# Fitting an antibody to a YlxR family protein

The site on this YlxR family protein from Actinomycetota posed a mixed chemical problem. Hydrophobic side chains lay beside an arginine-rich loop, a glutamate and accessible backbone near the C-terminus. An antibody Fv had to cover the oily surface while finding partners for any polar groups it took away from water.

Target sequence: MTPRRTCIGCRRVRPQDELVRVARTAQGELVLSRRQPGRGAWLCPGSPVCLAAAERRGGFARALRASVSAEAVATLRERLGA

Starting Fv: VH: QVQLVQSGAEVKKPGASVKVSCKASGYTSTAYRMVWVRQAPGQGLEWMGDLNFSSGKTFYSENFKGRVTMTRDTSTSTVYMELSSLRSEDTAVYYCARIPFLTLYFSHWGQGTLVTVSS VL: DIQMTQSPSSLSASVGDRVTITCQASQDGDDQLSWYQQKPGKAPKLLIYYADRLKDGVPSRFSGSGSGQDYTLTISSLQPEDFATYYCLQSHSLPKTFGQGTKLEIK

All structures and effects on binding described here were computed, and none was measured. Numbering runs sequentially along each chain, and residues without a heavy-chain or light-chain label belong to the target.

In the starting model, heavy-chain CDR-H3 covered the hydrophobic patch, CDR-H1 and CDR-H2 met the target's C-terminal end, and the light chain faced Ser33, Arg34 and Arg35. Each trial was compared with the reference, meaning the best design up to that point, initially the starting Fv.

## Trial 1

Changing heavy-chain lysine 57 to arginine and leucine 102 to methionine was expected to reduce affinity. Heavy-chain Arg57 lay against Glu78 just as the lysine had. The methionine kept the leucine's backbone hydrogen bond to Leu80 and its contacts with Val20 and Leu80, but missed Leu43. Thinner hydrophobic coverage may have mattered, though neither substitution was tested alone.

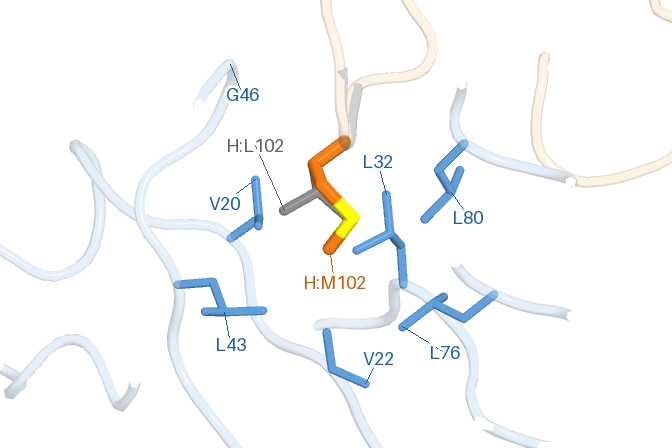
Heavy-chain leucine 102 to methionine near Val20, Leu43 and Leu80, with the old side chain gray, the new one orange and target residues blue. The close-ups each come from a single predicted structure, whose polar contacts are dashed; the text counts only contacts that most of the models share.

## Trial 2

Heavy-chain arginine 33 to proline, with light-chain arginine 53 to lysine, was also expected to lower affinity. Proline touched Leu80 and Gly81 but could not replace the arginine's hydrogen bond to the Glu78 backbone. Neighboring heavy-chain Tyr32 lost its backbone bond to Gly81, suggesting a disturbed loop. The light-chain lysine still bonded to the Asp17 backbone but released that of Leu19.

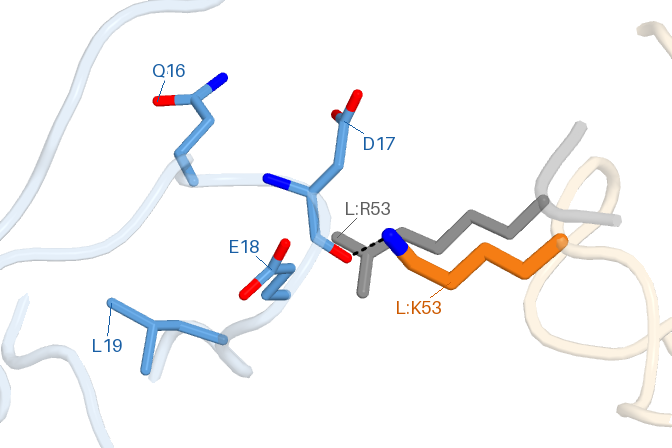
Light-chain arginine 53 to lysine beside target residues Gln16 through Leu19.

## Trial 3

With heavy-chain phenylalanine 101 changed to tyrosine and leucine 102 to threonine, affinity was expected to fall sharply. The phenylalanine had spanned Gly46 to Pro48, Leu51 and Leu80 to Ala82, whereas tyrosine reached only the first stretch. Threonine gave up Val20, Leu43 and Leu80 and merely grazed Cys44 and Pro45. Both backbone hydrogen bonds from these positions vanished. The oily patch probably suited neither an added hydroxyl nor a shorter side chain, although their effects were not separated.

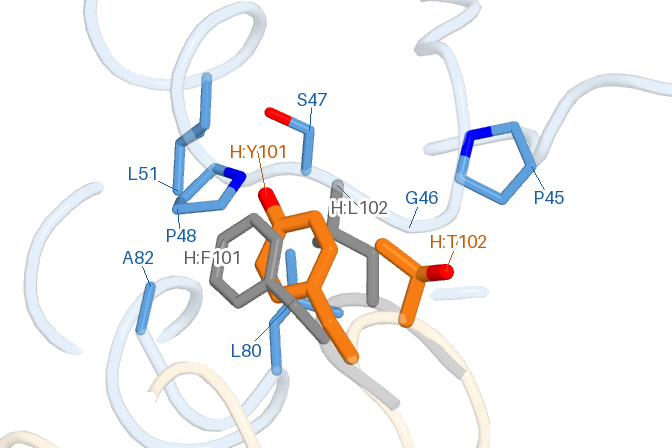
Heavy-chain phenylalanine 101 to tyrosine and leucine 102 to threonine near Pro45, Pro48, Leu51 and Leu80.

## Trial 4

A large drop in affinity was expected from heavy-chain threonine 30 to tyrosine plus phenylalanine 101 to arginine. The complex could not be modelled reliably, so the new contacts were unknown. The threonine had only brushed Gly81, while the phenylalanine had been central to the interface. Putting a charge among Pro48, Leu51 and Leu80 was the likelier problem.

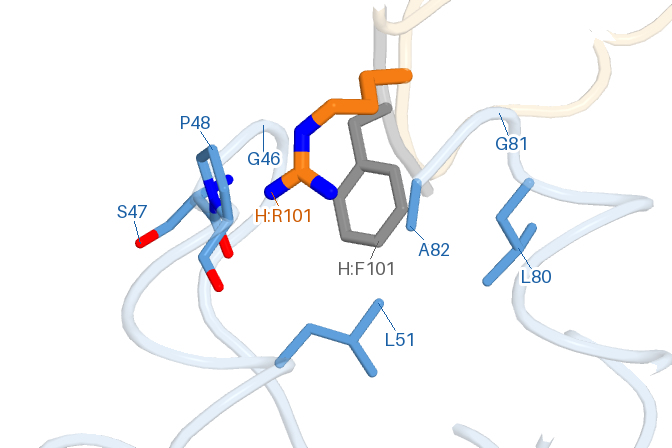
Heavy-chain phenylalanine 101 to arginine, with Pro48, Leu51, Leu80 and their neighbors.

## Trial 5

Heavy-chain leucine 102 to tyrosine and light-chain tyrosine 50 to glutamine were together expected to reduce affinity greatly. No trustworthy binding geometry emerged. A rigid phenol may have fitted poorly where leucine had nestled among Val20, Leu43 and Leu80. Glutamine, meanwhile, removed an aromatic side chain that had both rested against Arg34 and bonded to its backbone.

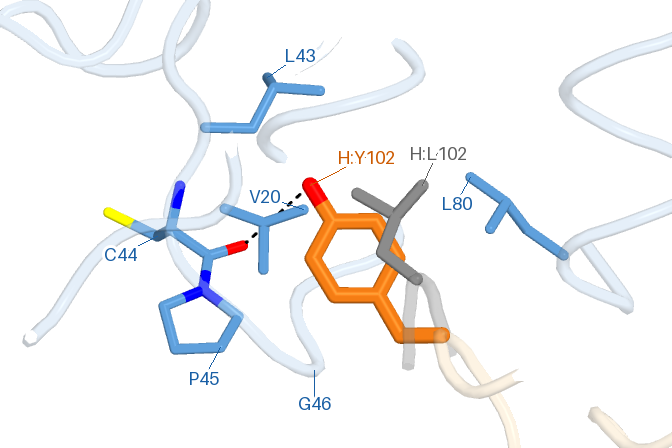
Heavy-chain leucine 102 to tyrosine near Val20, Leu43 and Leu80.

## Trial 6

Substituting light-chain glutamine 32 to aspartate and aspartate 52 to tyrosine was expected to leave affinity far lower. The antibody's placement became uncertain. Tyrosine could not reproduce the aspartate's salt bridge with Arg34, and the new carboxylate replaced a glutamine that had skimmed the target's hydrophobic Leu32. Moving the negative charge may therefore have been costly at both positions.

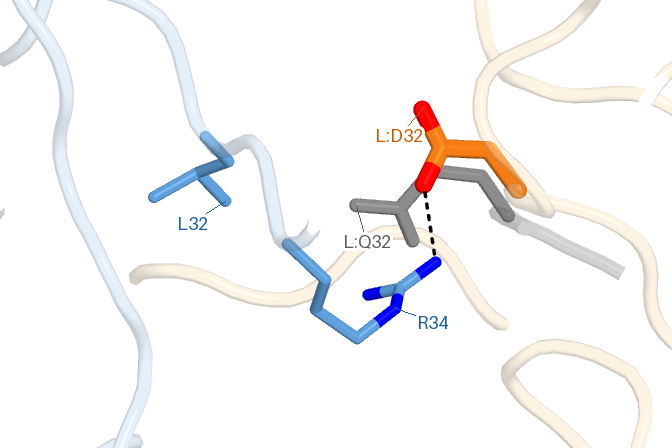
Light-chain glutamine 32 to aspartate, shown with target Leu32 and Arg34.

## Trial 7

The pairing of heavy-chain alanine 31 to asparagine with arginine 33 to aspartate was expected to cut affinity severely. Again there was no dependable model of the complex. Alanine had offered Pro48 a small nonpolar surface, and arginine had donated a hydrogen bond to the Glu78 backbone. Aspartate's side chain could not donate that bond and might also have been repelled by the glutamate.

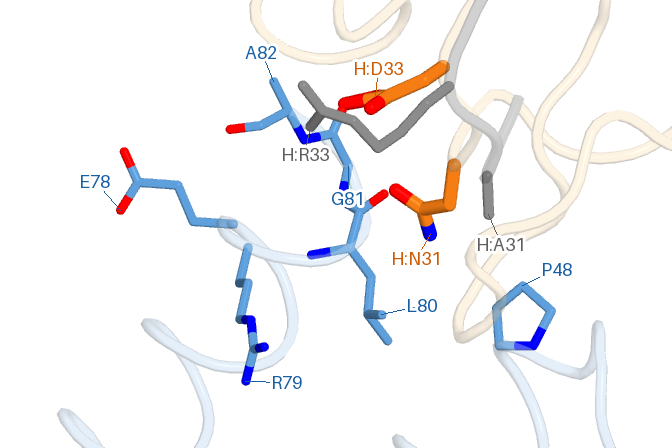
Heavy-chain alanine 31 to asparagine and arginine 33 to aspartate, with Pro48 and Glu78 through Ala82.

## Trial 8

Heavy-chain lysine 57 to arginine, combined with light-chain glutamine 32 to histidine, was expected to enhance affinity. The arginine kept the lysine's contact with Glu78. Where glutamine had scarcely reached the target's Leu32, histidine lay against it and hydrogen-bonded to its backbone. A flat ring with polar nitrogens could do both jobs, making it the more plausible source of the gain. Both substitutions entered the reference.

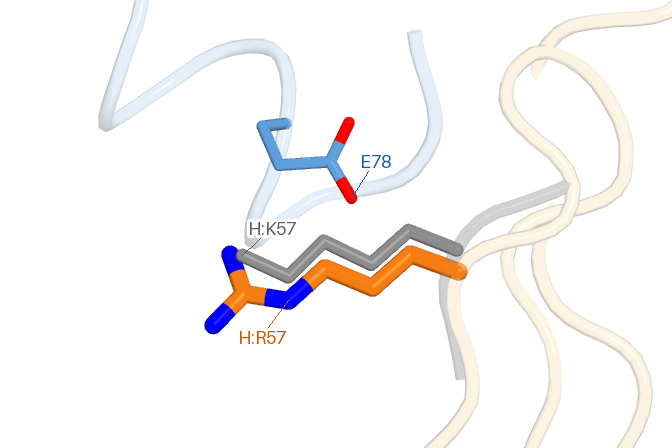
Heavy-chain lysine 57 to arginine beside Glu78.

## Trial 9

For heavy-chain alanine 31 to serine with light-chain histidine 32 to asparagine, the expectation was a steep reduction in affinity. Serine still met Pro48 but lost the alanine's contact with Ala82. Asparagine preserved the hydrogen bond to the target's Leu32 backbone without covering the residue as histidine had. Heavy-chain Phe101 also slipped off Leu80. Despite new contacts elsewhere, the lost nonpolar surface seemed to count for more.

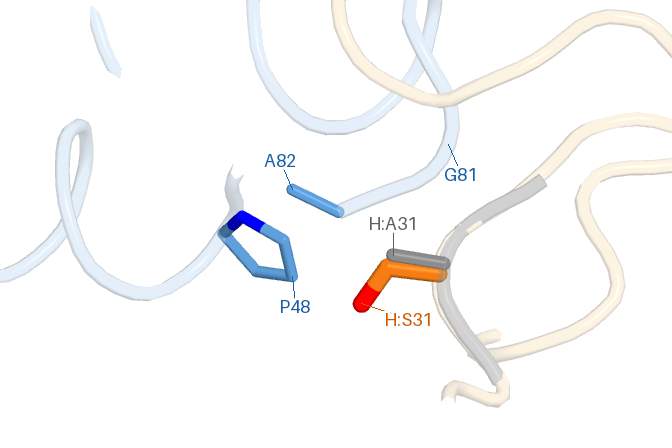
Heavy-chain alanine 31 to serine near Pro48, Gly81 and Ala82.

## Trial 10

Affinity was expected to improve with heavy-chain leucine 102 to methionine, light-chain arginine 53 to lysine and light-chain histidine 92 to asparagine. All three were carried forward. Methionine kept Leu43 and the backbone bond to Leu80, trading its other contacts with Val20 and Leu80 for Pro45. Lysine dropped the bonds to Asp17 and Leu19 and remained near the like-charged Arg34. Light-chain Asn92 bonded through its backbone to Arg79, where histidine had made no lasting contact, and light-chain Ser67 gained a bond to Arg35.

These new bonds may have outweighed the losses, which included the backbone bond from heavy-chain Phe101 to Gly46. The methionine and lysine had each appeared in a losing pair, so their value possibly depended on their surroundings.

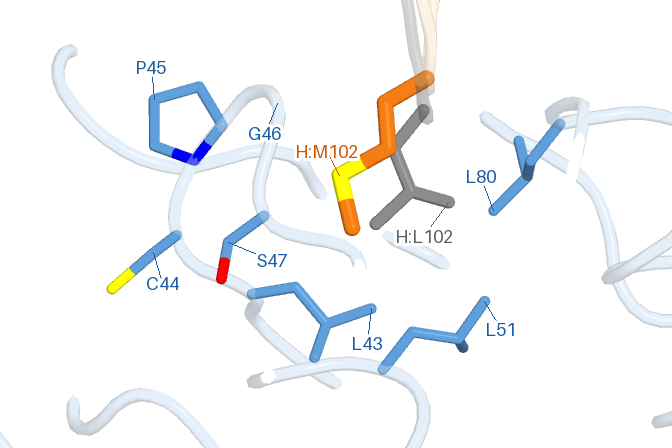
Heavy-chain leucine 102 to methionine among Leu43, Pro45, Leu51 and Leu80.

## Trial 11

Light-chain tyrosine 50 to phenylalanine and asparagine 92 to aspartate were expected to weaken affinity. Phenylalanine retained the ring contact and its own backbone bond to Arg34, but lacked the hydroxyl that had bonded to the Arg34 backbone. Aspartate lost the asparagine's bond to Arg79 and formed no salt bridge in return. An opposite charge nearby was apparently not enough without suitable geometry.

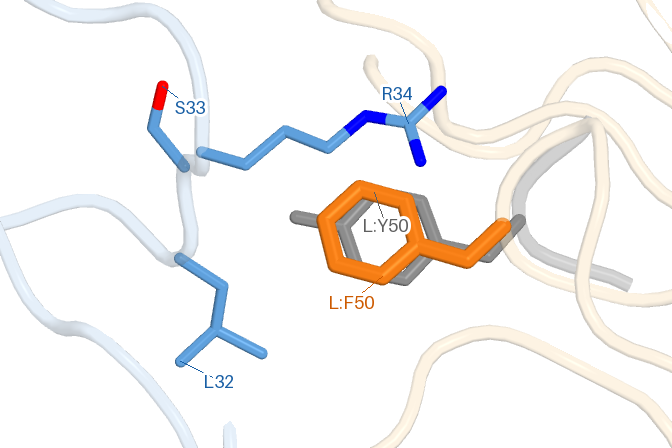
Light-chain tyrosine 50 to phenylalanine alongside target Leu32, Ser33 and Arg34.

## Trial 12

Much lower affinity was expected after heavy-chain tyrosine 32 to aspartate and light-chain aspartate 30 to leucine. The binding arrangement was left unresolved. Leucine had no side-chain group to replace the aspartate's hydrogen bond with Ser33. The tyrosine had bonded to Gly81 through its backbone, so any harm from replacing it may have come indirectly, through loop shape.

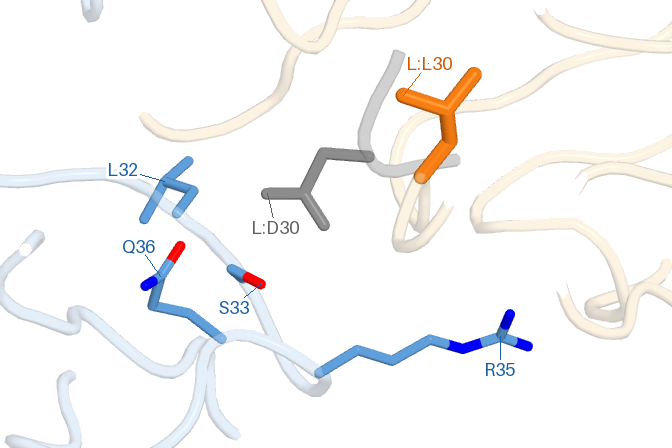
Light-chain aspartate 30 to leucine near target Ser33, Arg35 and Gln36.

## Trial 13

Heavy-chain threonine 58 to alanine, alongside light-chain lysine 96 to glycine, was expected to raise affinity, and this variant became the reference. Neither position made persistent contact with the target before or after. Elsewhere, heavy-chain Arg33 switched from the Glu78 backbone to that of Arg79 and settled against Gly81, while heavy-chain Asn52 added a bond to the Ala82 backbone. Smaller side chains may have let the loops readjust, but the contacts did not establish a cause.

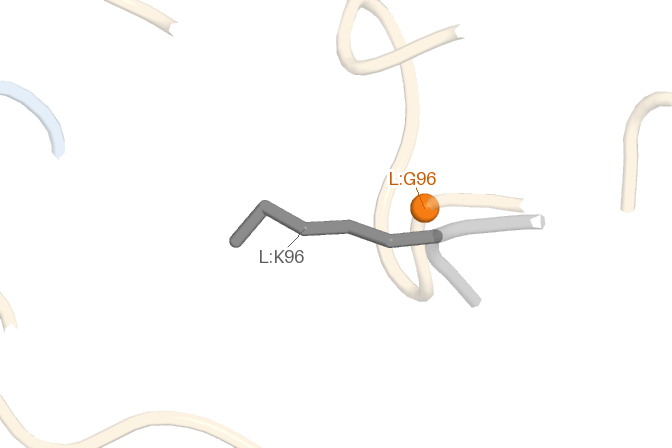
Light-chain lysine 96 to glycine, with no target residue close enough to be drawn.

## Trial 14

Heavy-chain serine 54 to glycine, light-chain aspartate 52 to asparagine and light-chain asparagine 92 to histidine were jointly expected to reduce affinity. Glycine lost the serine's contact with Ala82, and the salt bridge to Arg34 became a neutral hydrogen bond. Histidine kept the backbone bond to Arg79, which showed that this bond did not require asparagine and pointed toward the other two substitutions.

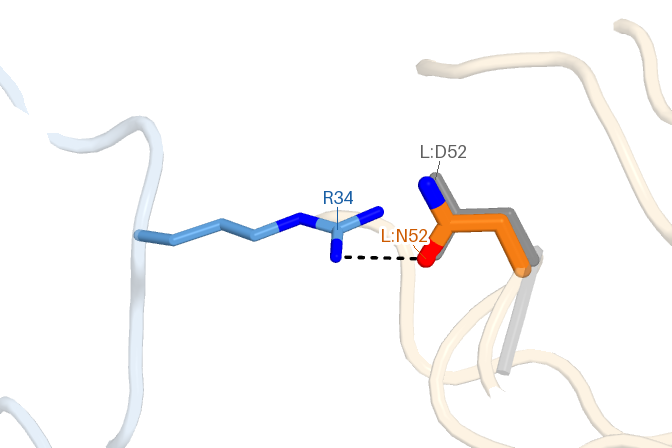
Light-chain aspartate 52 to asparagine beside Arg34.

## Trial 15

A heavy loss of affinity was expected when heavy-chain phenylalanine 101 went to isoleucine, heavy-chain methionine 102 to threonine and light-chain tyrosine 50 to glutamine. The modelling settled on no credible complex. Two shorter, beta-branched residues probably could not cover the patch from Val20 to Ala82, and the aromatic partner of Arg34 disappeared at the same time.

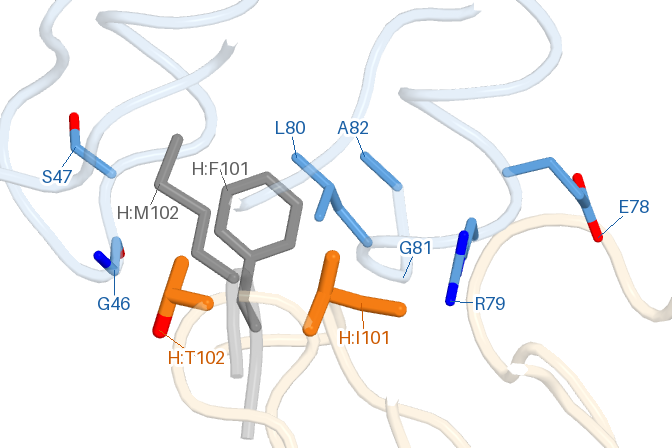
Heavy-chain phenylalanine 101 to isoleucine and methionine 102 to threonine, overlaid on the earlier design's pose, with Gly46, Ser47 and Glu78 through Ala82.

## Trial 16

Heavy-chain alanine 31 to valine with phenylalanine 101 to leucine was expected to decrease affinity. Valine added Ala82 to the existing Pro48 contact. Leucine made a backbone bond to Gly46 and kept much of the ring's footprint, but fell short of Leu51 and Leu80. Heavy-chain Asn52 also lost bonds to Glu78 and Ala82. Staying hydrophobic may have limited the damage, while the ring's reach still appeared useful.

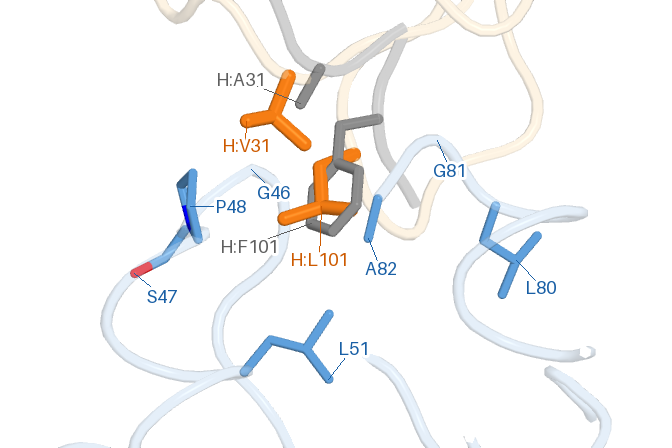
Heavy-chain alanine 31 to valine and phenylalanine 101 to leucine near Pro48, Leu51, Leu80 and Ala82.

## Trial 17

Light-chain aspartate 28 to glutamate and aspartate 30 to phenylalanine were expected to reduce affinity drastically. Neither new residue held on to the target, ending the salt bridge with Arg35 and the hydrogen bond with Ser33. Light-chain Asp52 lost its salt bridge to Arg34 too. Keeping the charge at light-chain position 28 did not preserve its contact, perhaps because the neighboring phenylalanine displaced the loop.

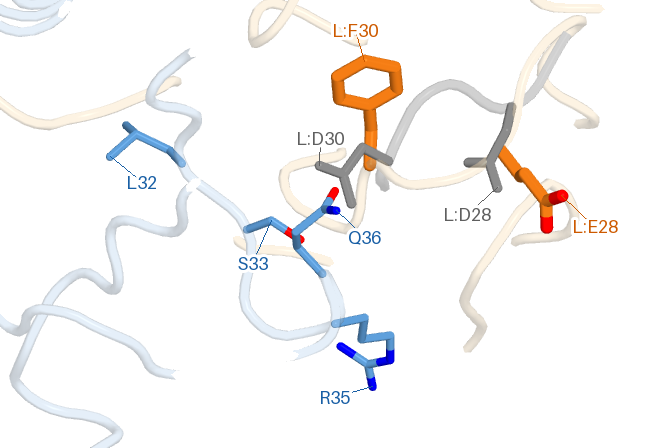
Light-chain aspartate 28 to glutamate and aspartate 30 to phenylalanine near target Ser33, Arg35 and Gln36.

## Trial 18

With heavy-chain arginine 33 to lysine and light-chain serine 93 to proline, affinity was expected to decline. Lysine touched Arg79 but lost the arginine's bond to that residue's backbone and its contact with Gly81. Proline gave up the serine's faint contact with Arg79, and adjacent light-chain Asn92 lost its bond there. Both the missing guanidinium group and a constrained light-chain loop could have contributed.

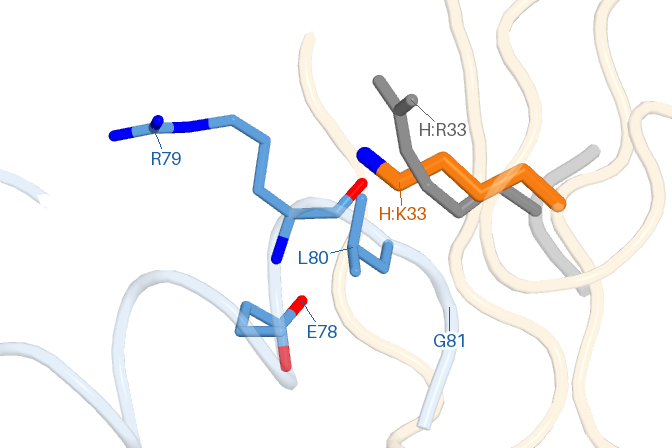
Heavy-chain arginine 33 to lysine beside Glu78, Arg79, Leu80 and Gly81.

## The final design

The best design overall came from trial 13. Its interface was modelled with confidence, and its expected affinity was far above that of the starting Fv. It carried heavy-chain Arg57, Ala58 and Met102, and light-chain His32, Lys53, Asn92 and Gly96.

Final Fv: VH: QVQLVQSGAEVKKPGASVKVSCKASGYTSTAYRMVWVRQAPGQGLEWMGDLNFSSGRAFYSENFKGRVTMTRDTSTSTVYMELSSLRSEDTAVYYCARIPFMTLYFSHWGQGTLVTVSS VL: DIQMTQSPSSLSASVGDRVTITCQASQDGDDHLSWYQQKPGKAPKLLIYYADKLKDGVPSRFSGSGSGQDYTLTISSLQPEDFATYYCLQSNSLPGTFGQGTKLEIK

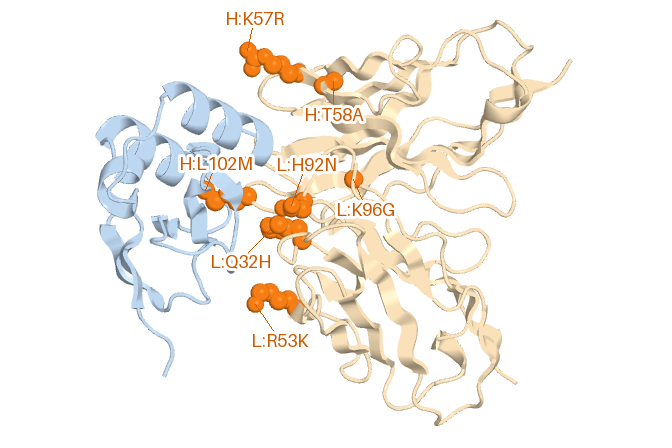
The whole final complex, with the target pale blue, the binder pale orange and side chains that differ from the start as orange spheres.

## What this target wanted

The predictions favored a hydrophobic center. Heavy-chain Phe101 reached across Pro48, Leu51 and Leu80, while methionine or leucine at heavy-chain 102 covered Val20 and Leu43 and bonded to the Leu80 backbone. Heavy-chain Leu104 and light-chain His32 shared the target's Leu32, and small, nonpolar heavy-chain Ala31 met Pro48.

Along the C-terminal end, they favored hydrogen-bonding partners: heavy-chain Arg33 and Asn52 for the backbone, and heavy-chain Ser55 and Arg57 for Glu78, the arginine forming a salt bridge in the final model. For the basic loop, they favored aspartates at light-chain 28, 30, 31 and 52, together with both the ring and the hydroxyl of light-chain Tyr50.

Since substitutions always came in groups, these preferences remained inferences. The predictions argued against polar or shortened side chains at heavy-chain 101 and 102, hydrophobic replacements for the light-chain aspartates, and giving up heavy-chain Arg33, even for lysine.